Q: The target is a DinB family protein from Telluribacter: MKTDYAVSDLIEEVTRAHVNILARVNDELERLTEVQKSWKPAADQWSIVECLAHLNLSNTYYIRQIQKKTDDARRVEVNPGDKRFSMSANGKLMLKVLDPASKMKIPAPLSARPRSNPDPNAVFERFNELENLFLELVPQTAKLDLEQEKVISPFVSWLKFRVGDVLLFLTAHTQRHVNQAFRVMQAPNFPLT

The starting minibinder is: SKLEKKLRDLQEDLRELKEALSYVKGSKSMDPEDKKGLIKLIKEEIKEVIEAIEKVIEEIKKQ

The predicted pose of the binder on its target:
């Protein structure tokens, strides 16, 4: 697991991952019918639209804090050139838990649990808005000290993450739930229309 | 100094991991198997941070 980066490489890797995620969602999931998008594999398993609704809630929480930090940053140009970023131990822990290959199932905080029967059109529209906002925001974070600027966790207020940690585990978390959405599409009883 | 900053960051990490471990051990709402797995991950990270602290202290002593 890579935990130390040149800041320019970190920005490039996060950007590339989200460009790919957004392209796959738009090319393969958005074209599905509303019935397909809302179909649940089981009563206790999320539909495609519920996976994305969860991401919309969760990513809004992180994006708002990061956006505020980039808005508050002075316009003094800081050259990110040879700057490096290392993950905190808490960031590494979150990355391990949220890794797309992890089988660990941590309950979503109440604020990130999707409502029943989310509107597919609204959810997909919001997902696109948030992903495009994040793609614009990521290069702006080069102005920040990615190790010193902190984001408060959604779980407890004493747990904080470096902004750079959030860029990495938000990406892993987004990929994880997009993969979950694709697995719904591959389920044996998934509706044809 | 750069080494001293690194040591302070690692010490802060260790403190937060110990708090996270206590928080998870006390959780009554988490599925038992996920709780056990998370405790294992936190303990592994604590061990790595302690080893990193020891290395940084040794490097400081060489100055």
């Amino acid at each position: 697991m890579k935990t130390d980066y040149a800041v320019s490489d970190l920005i490039e890797e996060v950007t590339r991952a989200h460009v790919n995620i957004l392209a796959r969602v738009n090319d393969e999931l958005e074209r599905l019918t509303e019935v397909q998008k809302s179909w649940k594999p089981a009563a206790d398993q999320w539909s495609i639209v519920e996976c994305l609704a969860h991401l919309n809630l969760s990513n809004t929480y992180y994006i708002r804090q990061i956006q505020k930090k980039t808005d508050d940053a002075r316009r003094v140009e800081v050259n990110p050139g040879d700057k490096r970023f290392s993950m905190s131990a808490n960031g590494k822990l979150m990355l391990k838990v949220l890794d797309p290959a992890s089988k660990m199932k941590i309950p979503a905080p109440l604020s990130a649990r999707p409502r029943s029967n989310p509107d597919p059109n609204a959810v997909f529209e919001r997902f696109n808005e948030l992903e495009n906002l994040f793609l614009e925001l990521v290069p702006q974070t080069a102005k920040l000290d990615l190790e010193q600027e902190k984001v408060i966790s959604p779980f407890v207020s004493w747990l904080k993450f470096r902004v750079g940690d959030v860029l990495l585990f938000l990406t892993a978390h987004t990929q994880r739930h997009v993969n979950q959405a694709f697995r719904v599409m591959q389920a044996p009883n998934f509706p044809l229309t | 100094s750069k080494l001293e900053k690194k040591l302070r960051d690692l010490q802060e990490d260790l403190r937060e991991l110990k708090e996270a471990l206590s928080y998870v051990k006390g959780s009554k709402s988490m599925d038992p198997e996920d709780k056990k797995g998370l405790i294992k991950l936190i303990k592994e990270e604590i061990k790595e941070v302690i080893e990193a602290i020891e290395k940084v202290i040794e490097e400081i002593k060489k100055q």

A: All structures and binding outcomes here are computed predictions, with no experimental measurements behind them.

Q: Do the binder substitutions Lys5→Pro, Asp34→His and Ile42→Met strengthen its hold on the target?

A: No, predicted binding gets far weaker. His34 still touches target Lys105 but loses aspartate's hydrogen bond to that residue's backbone and its contact with target Met104. Met42 meets target Leu93 as isoleucine does. Pro5 gives up little contact but may disturb the binder's first helix.

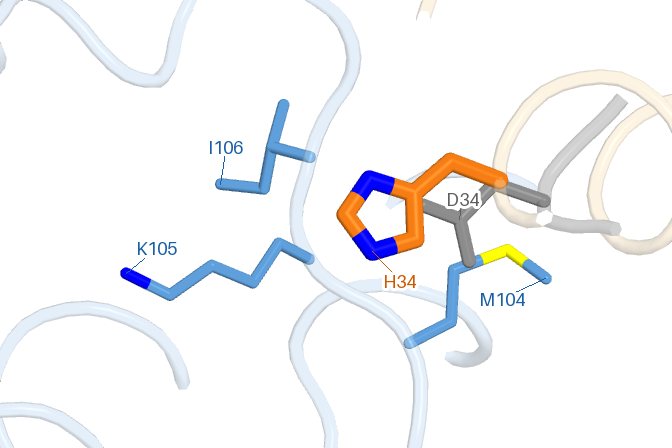
Asp34→His beside target Met104, Lys105 and Ile106, with the old side chain gray, the new one orange and target residues blue. Each close-up shows one of several predicted models, with close polar atoms joined by dashes; the text follows the consensus of the predictions, so the two can differ.

Q: Do Glu16→Asp, Tyr23→His and Glu45→Leu improve binding, or are they a liability?

A: They improve predicted binding, and all three carry forward. On the second helix, Leu45 trades a salt bridge with target Lys96 for packing against target Lys92, Leu93 and Lys96, whose hydrocarbon portions plausibly suit leucine. Asp16 replaces a hydrogen bond to target Asn90 with a salt bridge to target Lys160. His23 keeps contact with target Trp158 but not Val156. No substitution can be credited alone.

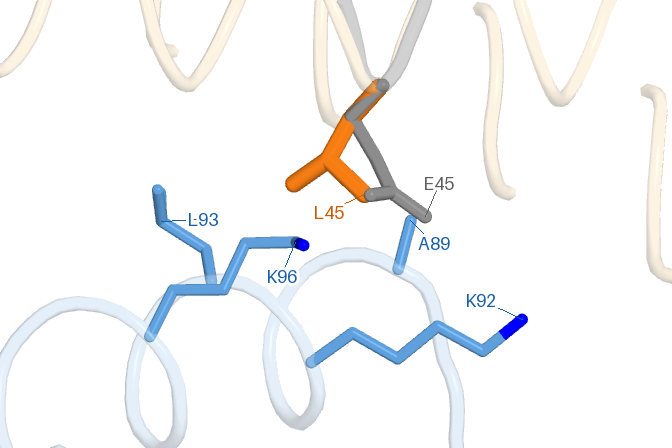
Glu45→Leu beside target Ala89, Lys92, Leu93 and Lys96.

Q: Is binding gained or reduced when Lys5→Gln, Asp34→Leu and Leu41→Trp are added to that design?

A: Greatly reduced, in the prediction. Gln5 loses the salt bridge to target Glu147. Leu34 settles against target Met104 and Ile106, and Trp41 adds target Val97, but the binder's Asp9, Leu38 and Leu45 all lose contacts. The bulky tryptophan may displace its neighbors.

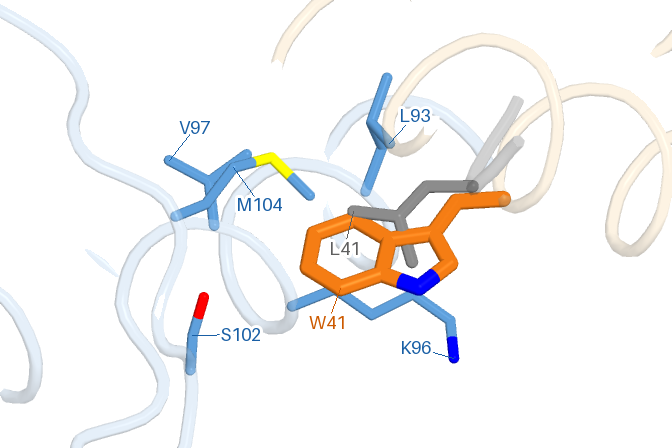
Leu41→Trp among target Leu93, Lys96, Val97 and Met104.

Q: Do Asp16→Leu, Glu19→Val and Leu45→Gln make this a weaker binder?

A: Yes, it is predicted to be far weaker. The variant has no reliable placement, so its contacts are unknown. Leu16 cannot form aspartate's salt bridge with target Lys160, Val19 shortens a side chain lying against target Trp158, and Gln45 makes a hydrophobic contact position polar.

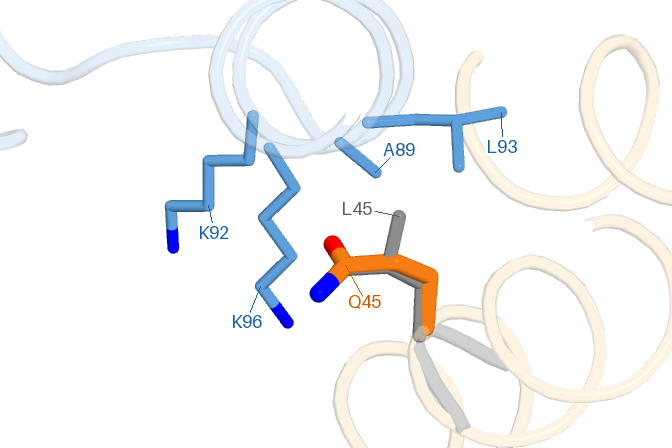
Leu45→Gln with target Lys92, Leu93 and Lys96.

Q: Is the variant with Asp9→Arg, Glu12→Pro and Leu45→Phe better, worse or the same as the best design so far?

A: Far worse, as modelled. Arg9 switches salt-bridge partners from target Arg162 to Glu147, while binder Lys5 loses its own bridge there. Pro12 drops the bridge to target Lys160 and probably strains the first helix. Phe45 keeps target Lys92 and Leu93 but loses Lys96.

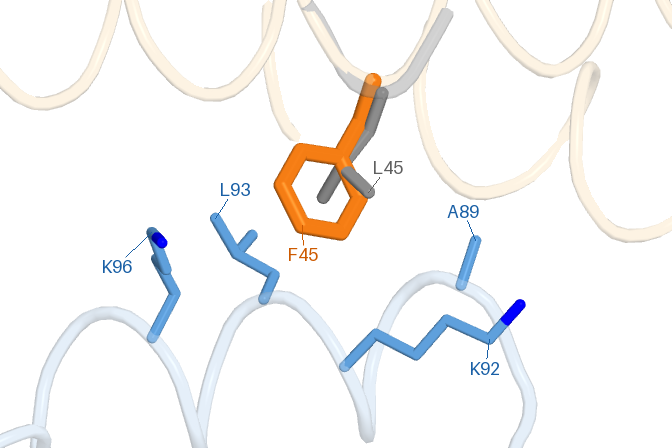
Leu45→Phe beside target Lys92, Leu93 and Lys96.

Q: Do Asp9→Gln, Asp13→Ile and Gly37→Glu strengthen the binder's hold?

A: No, computed binding gets far weaker, and the binder's position is uncertain. Gln9 removes the charge paired with target Arg162, and the Ile13 side chain cannot hydrogen-bond to the backbone of target Ala89 as aspartate does. Glu37 adds bulk and charge where glycine just brushes target Met104.

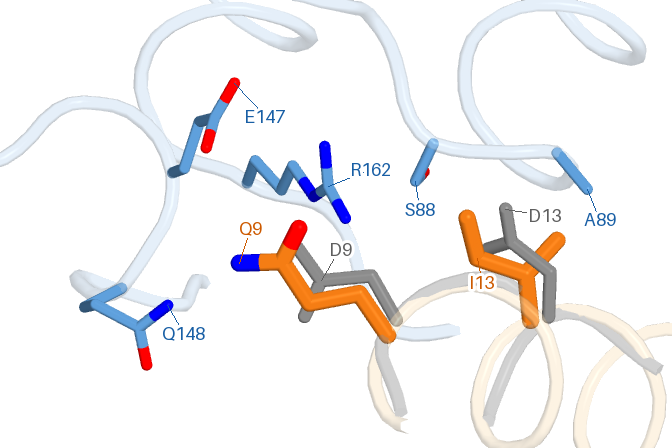
Asp13→Ile and Asp9→Gln, laid onto the earlier design's pose, near target Ser88, Ala89, Glu147 and Arg162.

Q: Do Leu17→Phe, Leu45→Phe and Val49→Thr improve binding, or are they a liability?

A: They are a large predicted liability, leaving no trustworthy bound structure. In the best design so far, Leu17 rests on target Ala89, Val49 grazes it and Leu45 lies along the same target helix. Aromatic rings may be too bulky there.

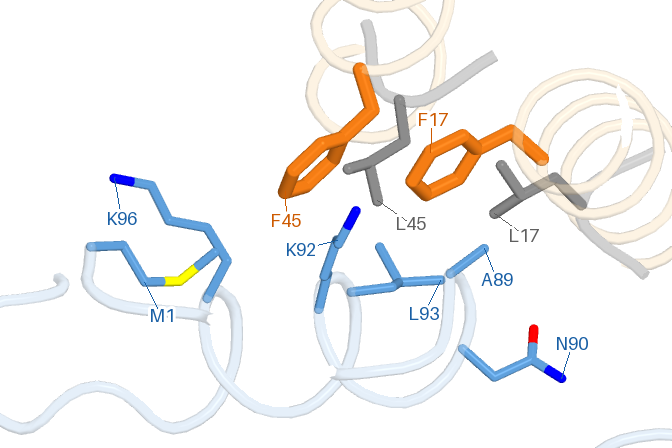
Leu45→Phe and Leu17→Phe near target Ala89, Asn90, Lys92 and Leu93.

Q: Is binding gained or reduced with Asp9→Ser and His23→Tyr?

A: Predicted binding is sharply reduced, and the new contacts cannot be assigned. Histidine and the starting tyrosine at position 23 both meet target Trp158, so suspicion falls on losing Asp9's salt bridge to target Arg162, though the effects are not separated.

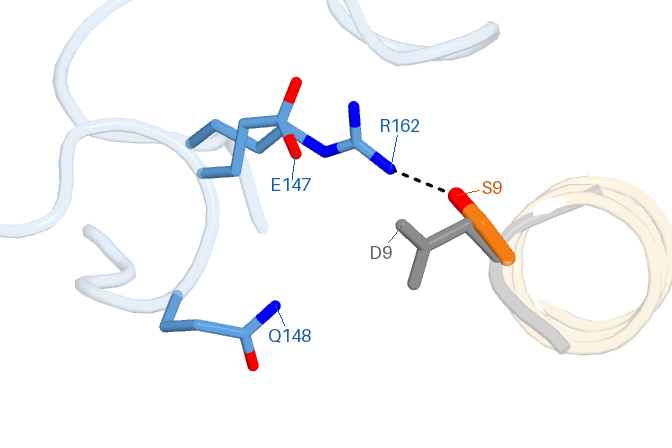
Asp9→Ser near target Glu147, Gln148 and Arg162.

Q: Do Glu12→Tyr, Ala20→Met and Gly37→Leu weaken the binder?

A: Yes, greatly, by prediction. Met20 leaves target Trp158 for target Leu93 and Leu159, and Leu37 leans on target Met104. However, binder positions 12 and 16 both lose their salt bridges to target Lys160, and binder Leu41 and Leu45 lose some packing. The added hydrophobic contacts apparently do not compensate.

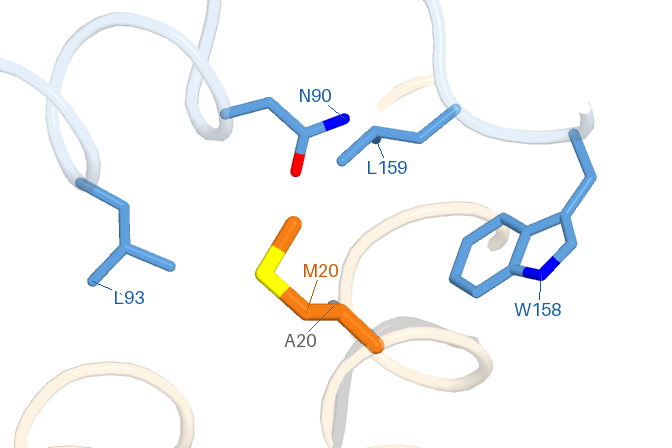
Ala20→Met among target Asn90, Leu93, Trp158 and Leu159.

Q: Is the variant with Asp9→Ala, Met30→Arg and Asp34→Thr better, worse or the same?

A: Its expected binding is far worse. Thr34 gains packing against target Met104 and Pro107, and loop position 30 has no stable contact before or after. Ala9 loses the salt bridge to target Arg162, and the bridges from binder Lys5 and Glu12 also vanish, suggesting that these charges work together.

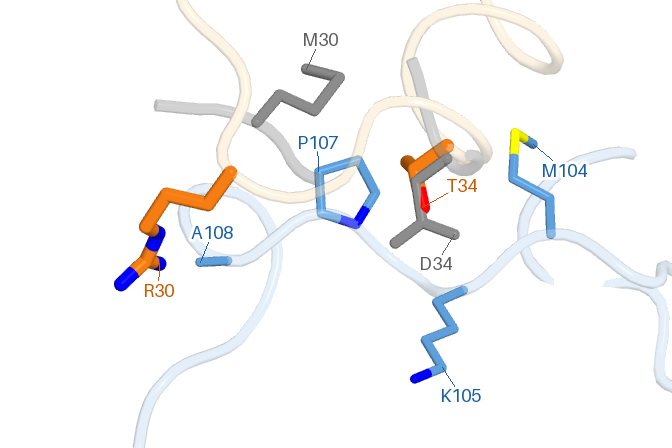
Asp34→Thr and Met30→Arg near target Met104, Lys105 and Pro107.

Q: Do Ala20→Gly and Leu45→Gln tighten the hold on the target?

A: No, predicted binding gets weaker. Without alanine's methyl group, Gly20 scarcely reaches target Trp158. Polar Gln45 only skims the patch around target Leu93 that leucine covers, and binder Leu41 loses target Lys96. Both substitutions seem to thin the hydrophobic packing.

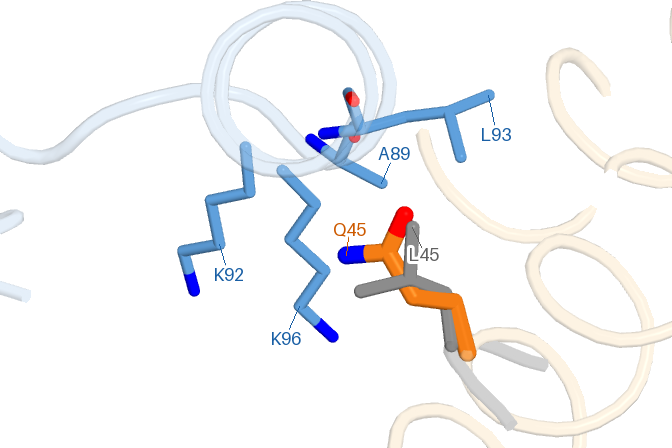
Leu45→Gln beside target Ala89, Lys92, Leu93 and Lys96.

Q: Are Leu38→Ile and Leu41→Trp an improvement or a liability?

A: A liability, as computed. Ile38 keeps target Met104 but loses target Leu93. Trp41 again reaches target Val97, and binder Leu45 again loses target Lys96, hinting that a large ring disturbs the second helix's fit.

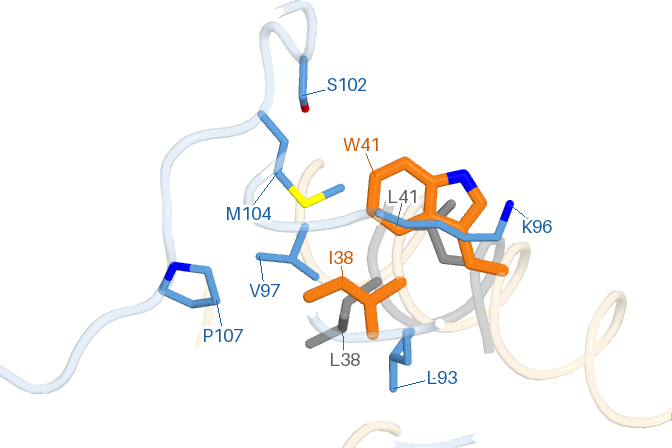
Leu41→Trp and Leu38→Ile among target Leu93, Lys96, Val97 and Met104.

Q: Is binding gained or reduced with Asp9→Glu, Leu17→Lys and Ala20→Gly?

A: Modelled binding is greatly reduced, and the binder sits differently. Glu9 keeps the charge but not the bridge to target Arg162. Lys17 hydrogen-bonds to target Asn90 in place of leucine's nonpolar contact with target Ala89, and Gly20 makes only faint contact with target Trp158.

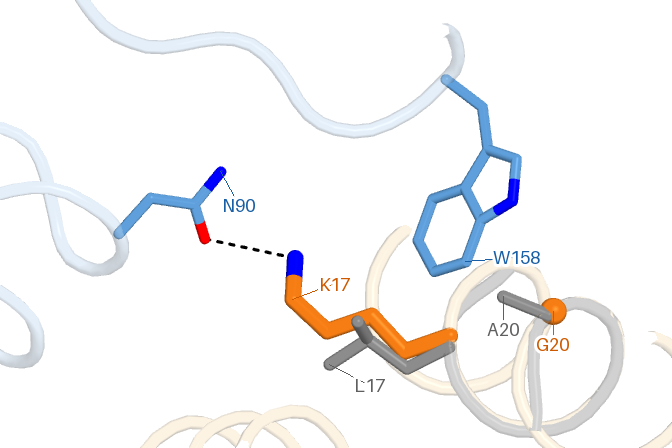
Leu17→Lys and Ala20→Gly near target Asn90 and Trp158, with the old binder laid onto the new pose.

Q: Do Glu12→Trp, Glu19→Leu and Ile42→Met make a weaker binder?

A: Yes, far weaker in the prediction, with no dependable placement. Trp12 cannot supply the salt bridge to target Lys160, a plausible cause. Glu19 and Ile42 lie against target Trp158 and Leu93 respectively, so replacing them may also matter.

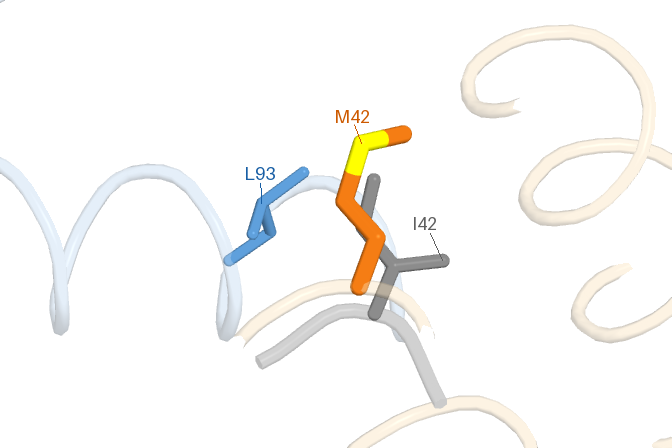
Ile42→Met beside target Leu93.

Q: Is the variant with Asp34→Glu and Lys62→Ala better, worse or the same as the best design so far?

A: It is predicted to be better, and both substitutions carry forward. Where Asp34 only grazes target Met104 and Lys105, the longer Glu34 rests against Pro107 in the same target loop. Position 62 has no stable target contact either way, though alanine could favor the binder's helix.

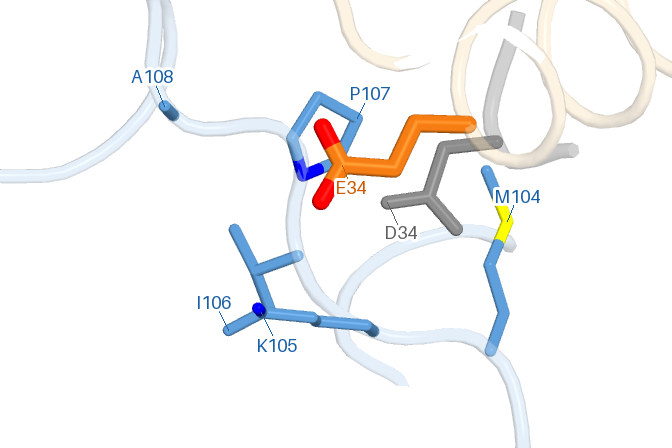
Asp34→Glu beside target Met104, Lys105 and Pro107.

Q: Do Glu34→Asp and Glu58→Ala strengthen that design's hold?

A: No, predicted binding gets weaker. The shorter Asp34 loses target Pro107 and only brushes target Lys105. Position 58 makes no lasting contact with either side chain, so the lost reach is the visible difference, though not a proven cause.

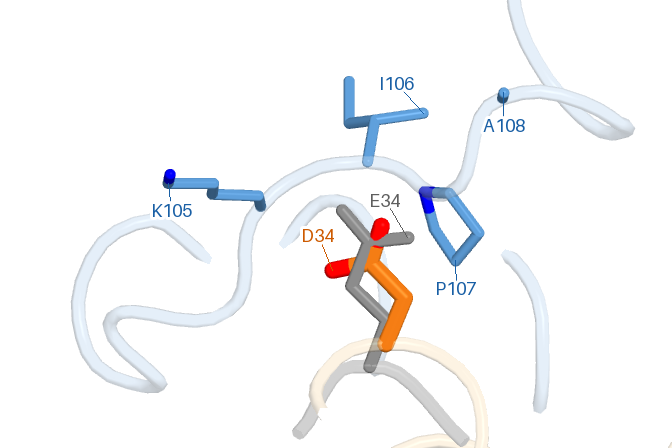
Glu34→Asp near target Lys105, Ile106 and Pro107.

Q: Do Glu34→Asp, Ile46→Met and Glu54→Arg improve binding, or are they a liability?

A: Neither; predicted binding is about the same, and they are not kept. Here Asp34 trades target Pro107 for target Met104, which may compensate, so glutamate is not essential. Positions 46 and 54 have no stable target contacts before or after to explain any effect.

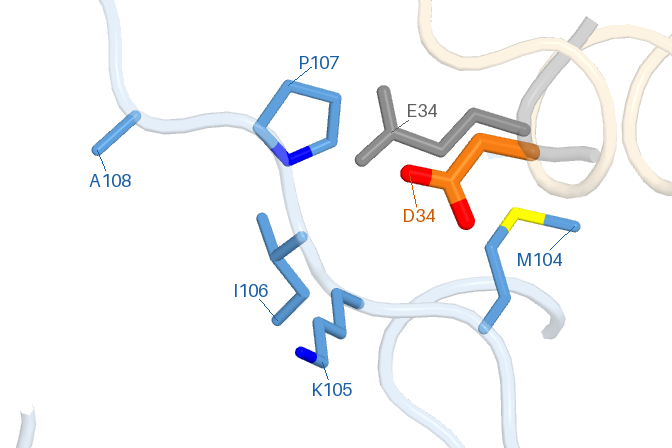
Glu34→Asp near target Met104, Lys105 and Pro107.

Q: Which design is best overall?

A: The one carrying Glu16→Asp, Tyr23→His, Asp34→Glu, Glu45→Leu and Lys62→Ala, predicted to bind far better than the start, with a confidently modelled interface: SKLEKKLRDLQEDLRDLKEALSHVKGSKSMDPEEKKGLIKLIKELIKEVIEAIEKVIEEIKAQ

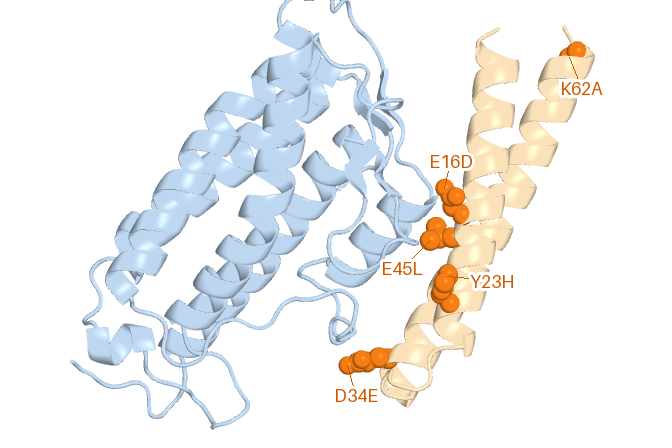
The final complex, with the target pale blue, the binder pale orange and side chains that differ from the start as orange spheres.

Q: What does this target want from a binder?

A: On the first helix, the predictions favor complementary charges: Lys5, Asp9 and Glu12 pair with target Glu147, Arg162 and Lys160 respectively. Asp13 hydrogen-bonds to the backbone of target Ala89, and Leu17 gives that residue a nonpolar partner. The binder's Glu19, small Ala20, His23 and Val24 gather around target Trp158.

On the second helix, they favor medium-sized aliphatic side chains, with Leu38, Leu41, Ile42 and Leu45 covering target Leu93 and its surroundings. The binder's Glu34 and loop residue Met30 extend the interface to target Pro107 and Pro109.

They disfavor variants that remove the paired charges, put proline or glycine in the first helix, place aromatic rings at 17, 41 or 45, or make 45 polar. Because the substitutions come in groups, each preference at a single position remains an inference.